# A nanobody against the helical face of a YCII-related protein

A tryptophan stands out among the glycines and alanines of a helix in our target, a bacterial YCII-related domain-containing protein. The binder is a nanobody modelled against this helix and a neighbouring strand. None of its variants has been made or tested, so every structure and outcome here is computed.

Target sequence: MEYMLMYWETAEDEACRNDPARAGPYWAAWTAYIGALQASGCMTSGNGLQPPATATTVRIRGGQRQVQDGPFADTREHLGGYVILDVESLDQALEWAARAPCAATGGTEVRPVEPPPPGITPR

Starting nanobody: EVQLVESGGGLVQPGRSLTLSCAASGSTGDDLADGWYRQAPGKQRELVAAIVKSFTFYADSVKGRFTISRDNAKNSIYLQMNSLRPEDTALYYCARTRRRRLFIWYWGQGTQVTVSS

Numbering is sequential along each chain and follows no antibody scheme. The tryptophan is target W27, which meets the binder's CDR2 and CDR3. CDR1 and several framework residues lie further along the helix, while CDR3 also reaches across to the strand. Each trial edits the working design, meaning the best variant so far.

## CDR3 between strand and helix

Trial 1 combines L to I at position 102 with F to S at position 103, and predicted binding is on par with the working design's. Binder L102 starts against target W27, W30, T31 and I34, and binder F103 against target I34, M43, G46, N47 and V83. The variant cannot be placed reliably, so contacts cannot explain the tie. Neither edit is kept.

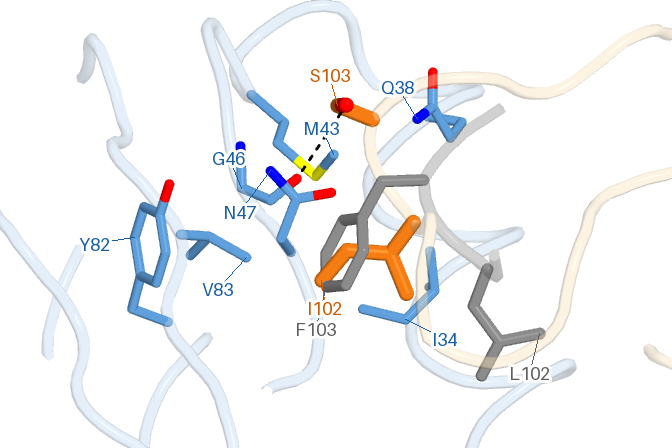
L to I at position 102 and F to S at position 103, with old side chains gray, new ones orange, and target residues, including I34, M43 and V83, blue. Each close-up shows one of several predicted models, with close polar atoms joined by dashes; the discussion ignores those that don't recur across predictions.

With trial 2's W to M at position 105, the binder is expected to track the working design closely. The tryptophan covers target T31, I34, G35 and Q38. Methionine keeps only G35 and Q38 but adds a backbone hydrogen bond to Q38, which may offset the lost packing. W105 stays.

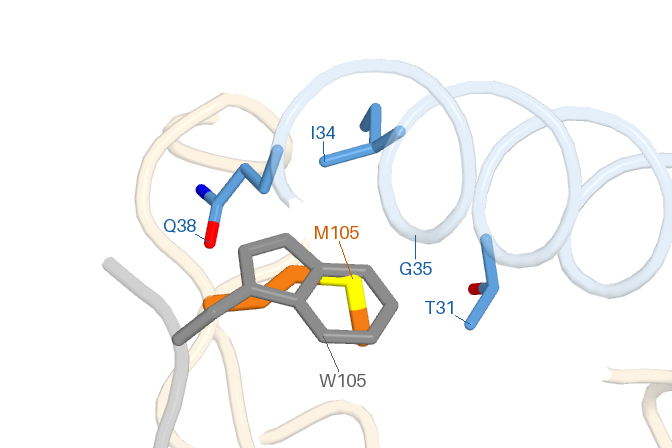
W to M at position 105, beside target T31, I34, G35 and Q38.

Once trial 3 introduces W to Q at position 105, the binder's predicted hold loosens. Glutamine's placement is uncertain, but a polar amide is plausibly a poor substitute for a ring lying on the helix. The edit is dropped.

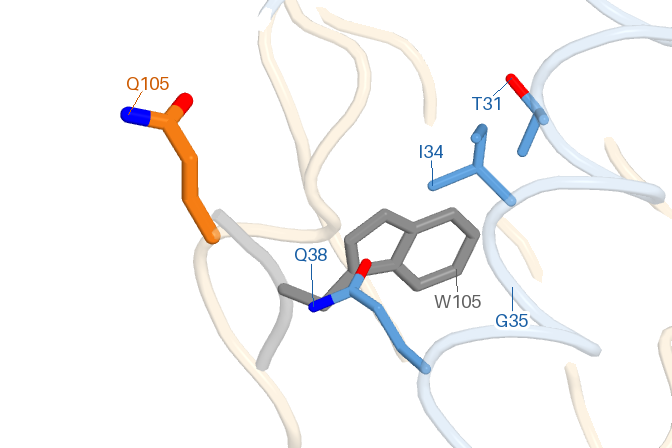
W to Q at position 105, beside target T31, I34, G35 and Q38.

In trial 4, W to F at position 105 yields a binder predicted to grip more firmly. Phenylalanine meets the same target residues as tryptophan, so I suspect the smaller ring covers this patch with an easier fit. F105 joins the working design.

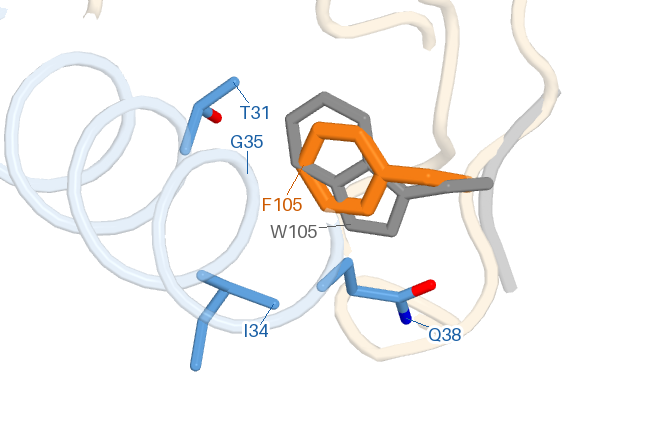
W to F at position 105, beside target T31, I34, G35 and Q38.

## CDR1 and CDR3 around the middle of the helix

Trial 5 assesses A to T at position 33, in CDR1, and computed binding is stronger than the working design's. Both side chains touch target T31, though threonine may fill the space better. Elsewhere, binder Q44 gains a hydrogen bond to target R99, and binder F55 and R100 reach target A28 and W27 respectively, while binder F57 and W107 leave target A32 and A39. The benefit may therefore be partly indirect. T33 is kept.

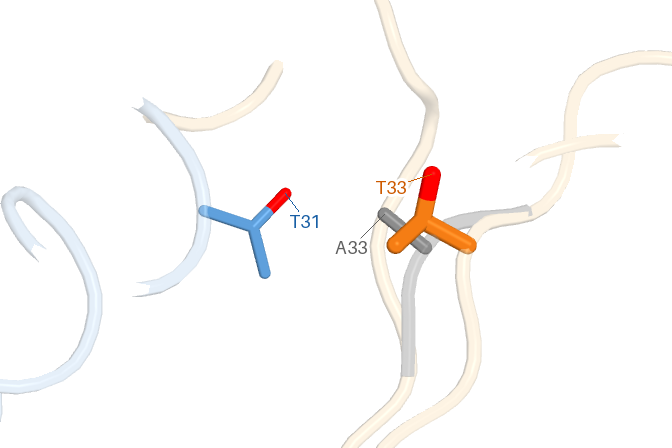
A to T at position 33, beside target T31.

When it includes trial 6's F to D at position 103, the binder is predicted to underperform the working design. The new residue touches target S45 and makes backbone hydrogen bonds to Q38 and G46, but gives up the ring's contacts with I34, M43 and V83. The likely cost is stripping water from a charge beside this nonpolar patch. F103 stays.

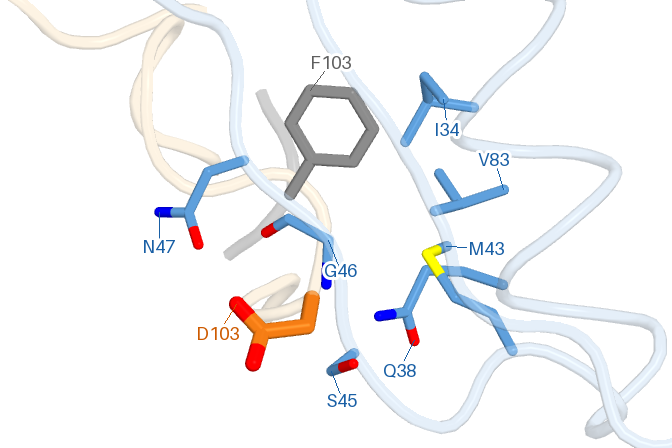
F to D at position 103, with target residues including Q38, S45 and G46.

Given F to V at position 105, in trial 7, the modelled hold loosens sharply. Phenylalanine spans target T31, I34, G35 and Q38. There is no dependable structure for valine, but a short, branched side chain probably cannot cover that stretch. F105 stays.

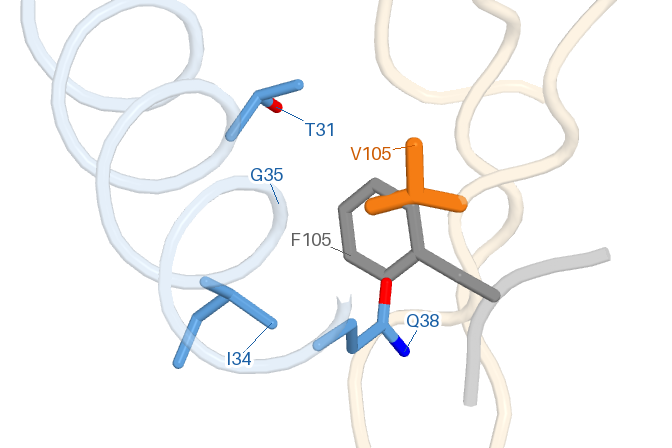
F to V at position 105, beside target T31, I34, G35 and Q38.

Trial 8, R to I at binder position 99 in CDR3, yields a firmer predicted grip. Arginine leans on target W27 and hydrogen-bonds to the backbone of target R17. Isoleucine keeps only the W27 contact, and binder R100 loses its own contact with that ring. A compact hydrocarbon may suit the indole better than a flexible, charged chain. I99 is carried forward.

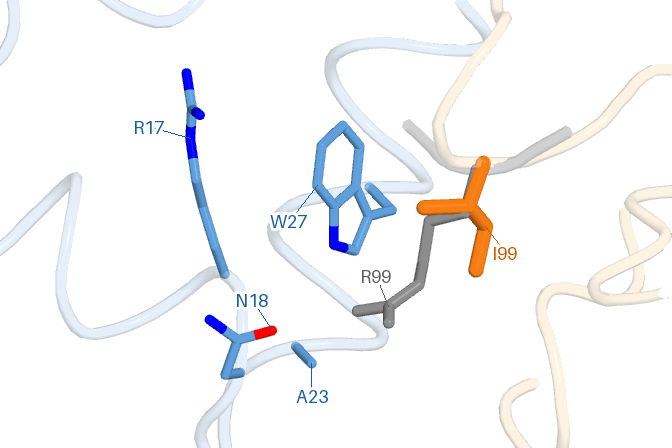
R to I at position 99, with target R17, N18, A23 and W27.

## CDR2 at the start of the helix

Trial 9 examines F to Y at position 55, and predicted binding is about level with the working design's. Either ring rests on target G24, P25 and A28, and the hydroxyl appears to add little. The edit is set aside.

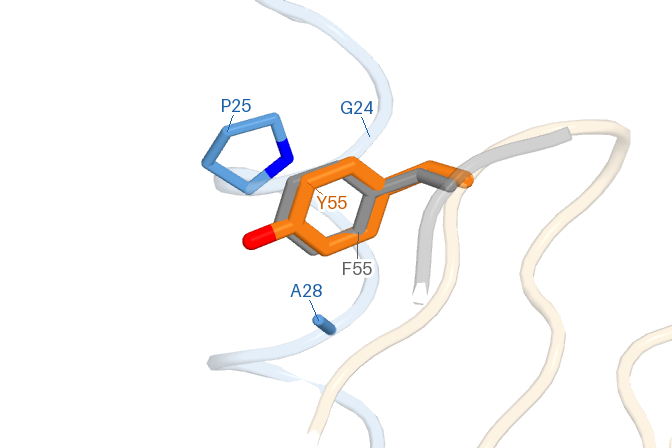
F to Y at position 55, beside target G24, P25 and A28.

With both K to L at position 53 and F to Y at position 55, the trial 10 binder is expected to outbind the working design. Lysine has no consistent partner, leucine only grazes target A23, and the ring at 55 keeps its contacts. Since tyrosine alone makes little difference, the gain seems to need L53, alone or together with Y55, though so faint a contact hardly explains it. Both edits are kept.

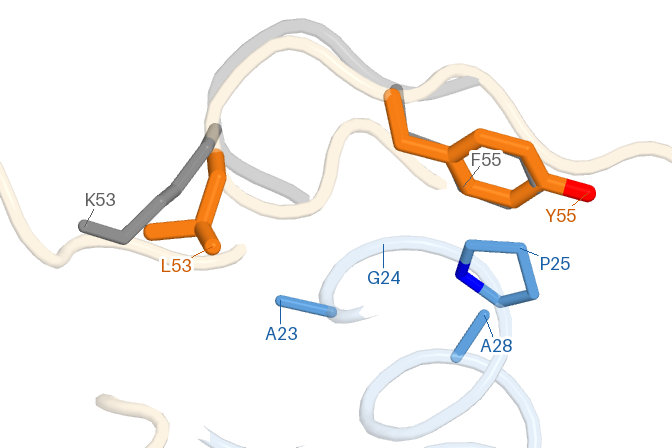
K to L at position 53 and F to Y at position 55, with target A23, G24, P25 and A28.

Once trial 11 makes Y to L at position 55, the predicted hold becomes far looser. Tyrosine's cover of target G24, P25 and A28 shrinks to a glancing touch on G24. Binder L53 settles onto target A23, and binder F57 onto target G24 and P25, apparently without compensating. Y55 stays.

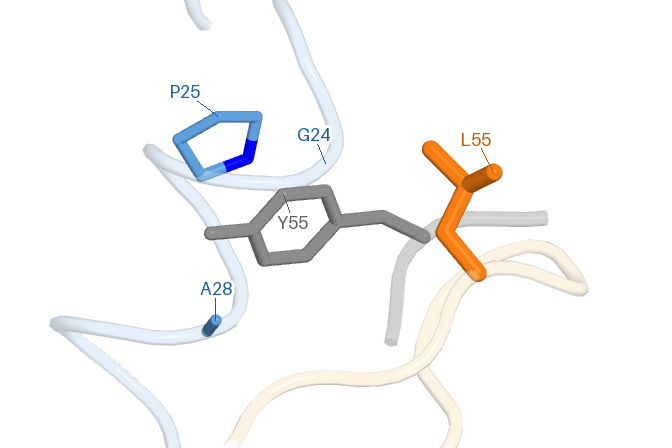
Y to L at position 55, beside target G24, P25 and A28.

## The strand patch and the CDR2 flank

In trial 12, F to W at position 103 gives a binder predicted to grip about as firmly as the working design. Tryptophan trades phenylalanine's broad packing for contact with target G46 and a backbone hydrogen bond to Q38, seemingly an even exchange. F103 stays.

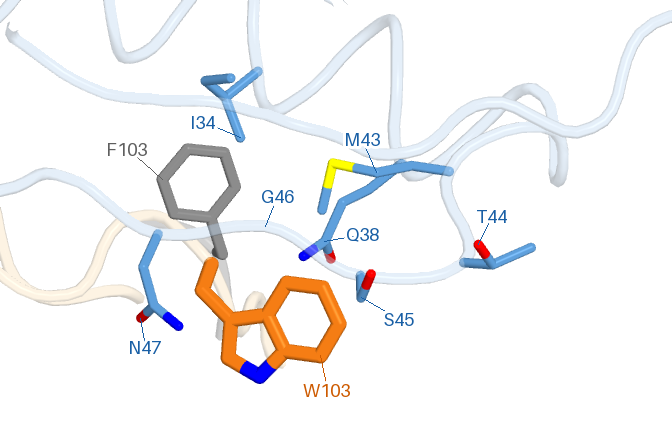
F to W at position 103, with target residues including Q38, M43 and G46.

Trial 13 assesses F to Y at position 103, and computed binding is comparable to the working design's. Tyrosine retains target G46 and N47 but loses I34, M43 and V83, suggesting that those nonpolar contacts are dispensable. The edit is not adopted.

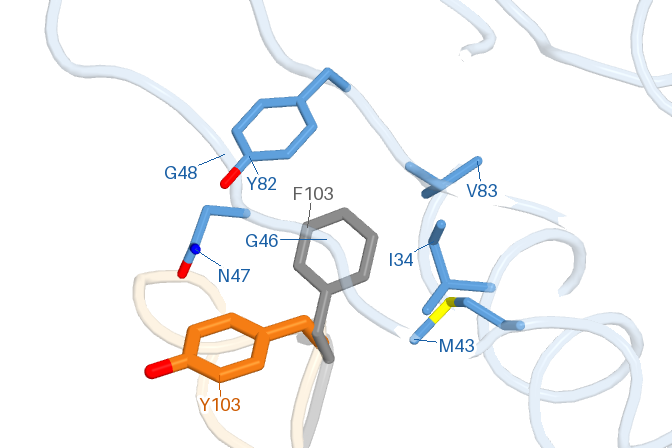
F to Y at position 103, with target residues including G46, N47 and V83.

Carrying trial 14's F to M at position 57, the binder is predicted to fall far short of the working design. This CDR2 residue keeps target A28 and even adds A32. However, hydrogen bonds from binder Y37 to the target T31 backbone and from binder Q44 to target R99 disappear, as does binder F105's contact with T31. The ring may therefore help seat the whole nanobody. F57 stays.

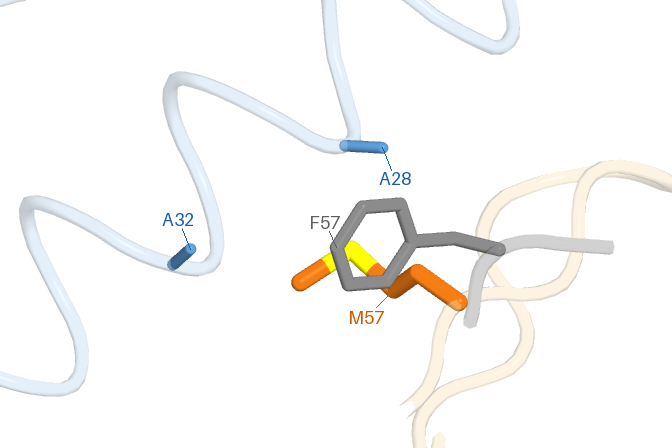
F to M at position 57, beside target A28 and A32.

With F to T at position 103 in place for trial 15, the modelled hold is essentially unchanged. Threonine keeps only target M43 and G46 from the ring's patch, but hydrogen-bonds to the G46 backbone, while binder W107 regains target A39. These gains may balance the lost packing. F103 stays.

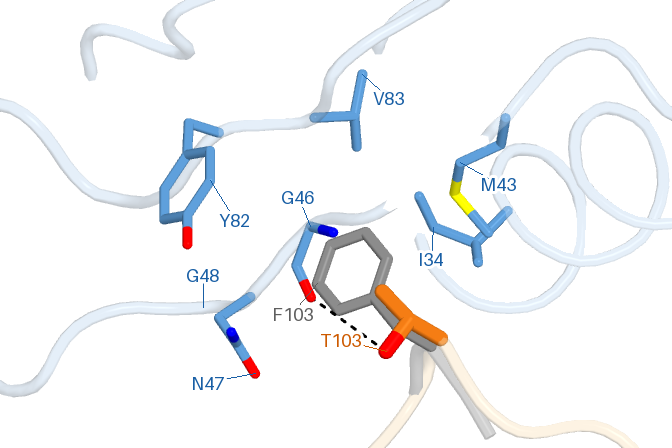
F to T at position 103, with target residues including M43 and G46.

Trial 16, Y to Q at position 55, yields about the same predicted grip as the working design. Glutamine merely brushes target P20, G24 and P25, leaving A28, and binder L53 and F57 gain the same contacts as in trial 11. The contacts do not explain why glutamine is tolerated and leucine is not. Y55 stays.

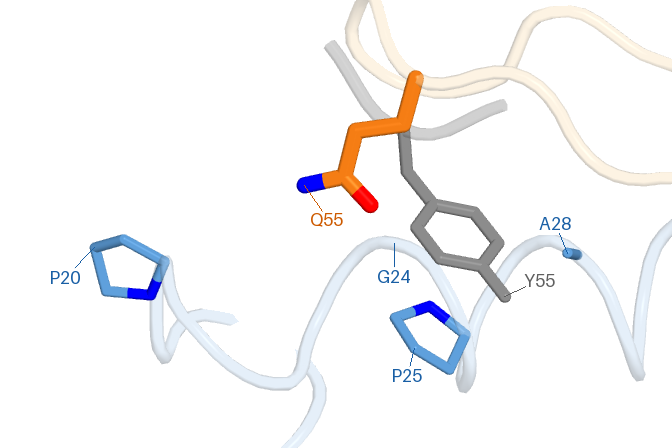
Y to Q at position 55, with target P20, G24, P25 and A28.

Trial 17 pairs T to A at position 33 with F to H at position 103, and predicted binding is weaker than the working design's. Alanine still touches target T31. Histidine keeps target G46 and N47, exchanging the nonpolar contacts for hydrogen bonds to N47 and Q38. Binder F57, F105 and W107 also lose contacts along the helix. Trial 5 makes alanine a suspect, but neither edit is isolated here. Both are dropped.

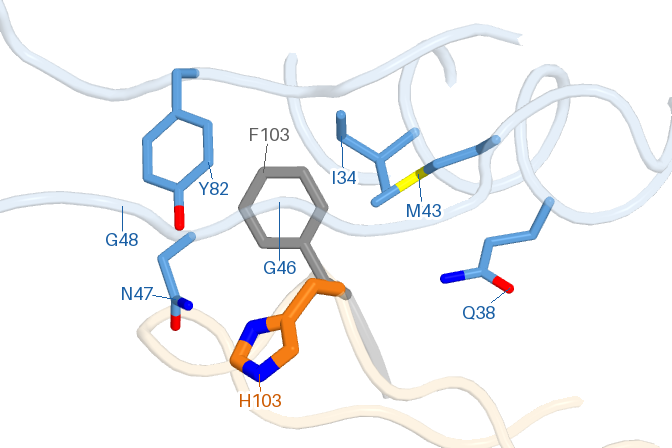
F to H at position 103, with target residues including Q38, G46 and N47.

## The whole interface

The best design overall comes from trial 10 and is predicted to bind far better than the start. It carries T33, L53, Y55, I99 and F105.

Final nanobody: EVQLVESGGGLVQPGRSLTLSCAASGSTGDDLTDGWYRQAPGKQRELVAAIVLSYTFYADSVKGRFTISRDNAKNSIYLQMNSLRPEDTALYYCARTRIRRLFIFYWGQGTQVTVSS

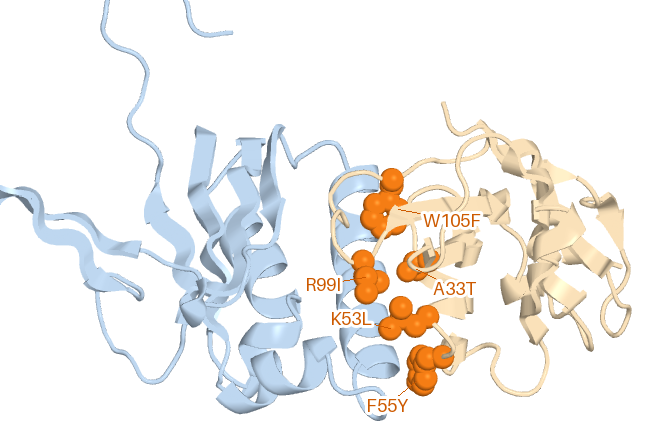
The final complex, with the target pale blue, the binder pale orange, and side chains that differ from the start as orange spheres.

The predictions favor a binder that lays mostly nonpolar side chains along the helix: phenylalanine at 105 over target T31, I34, G35 and Q38, phenylalanine at 57 on target A28, isoleucine at 99 against target W27, and threonine at 33 beside target T31. They also favor leucine at 53 alongside tyrosine at 55, although glutamine serves about as well at 55. Binder Y37, Q44, V52, L102 and W107 add contacts, but none is varied on its own.

Binder position 103 is permissive despite its broad packing, accepting phenylalanine, tryptophan, tyrosine or threonine. The choices to avoid, as modelled, are aspartate at 103, valine or glutamine at 105, leucine at 55 and methionine at 57.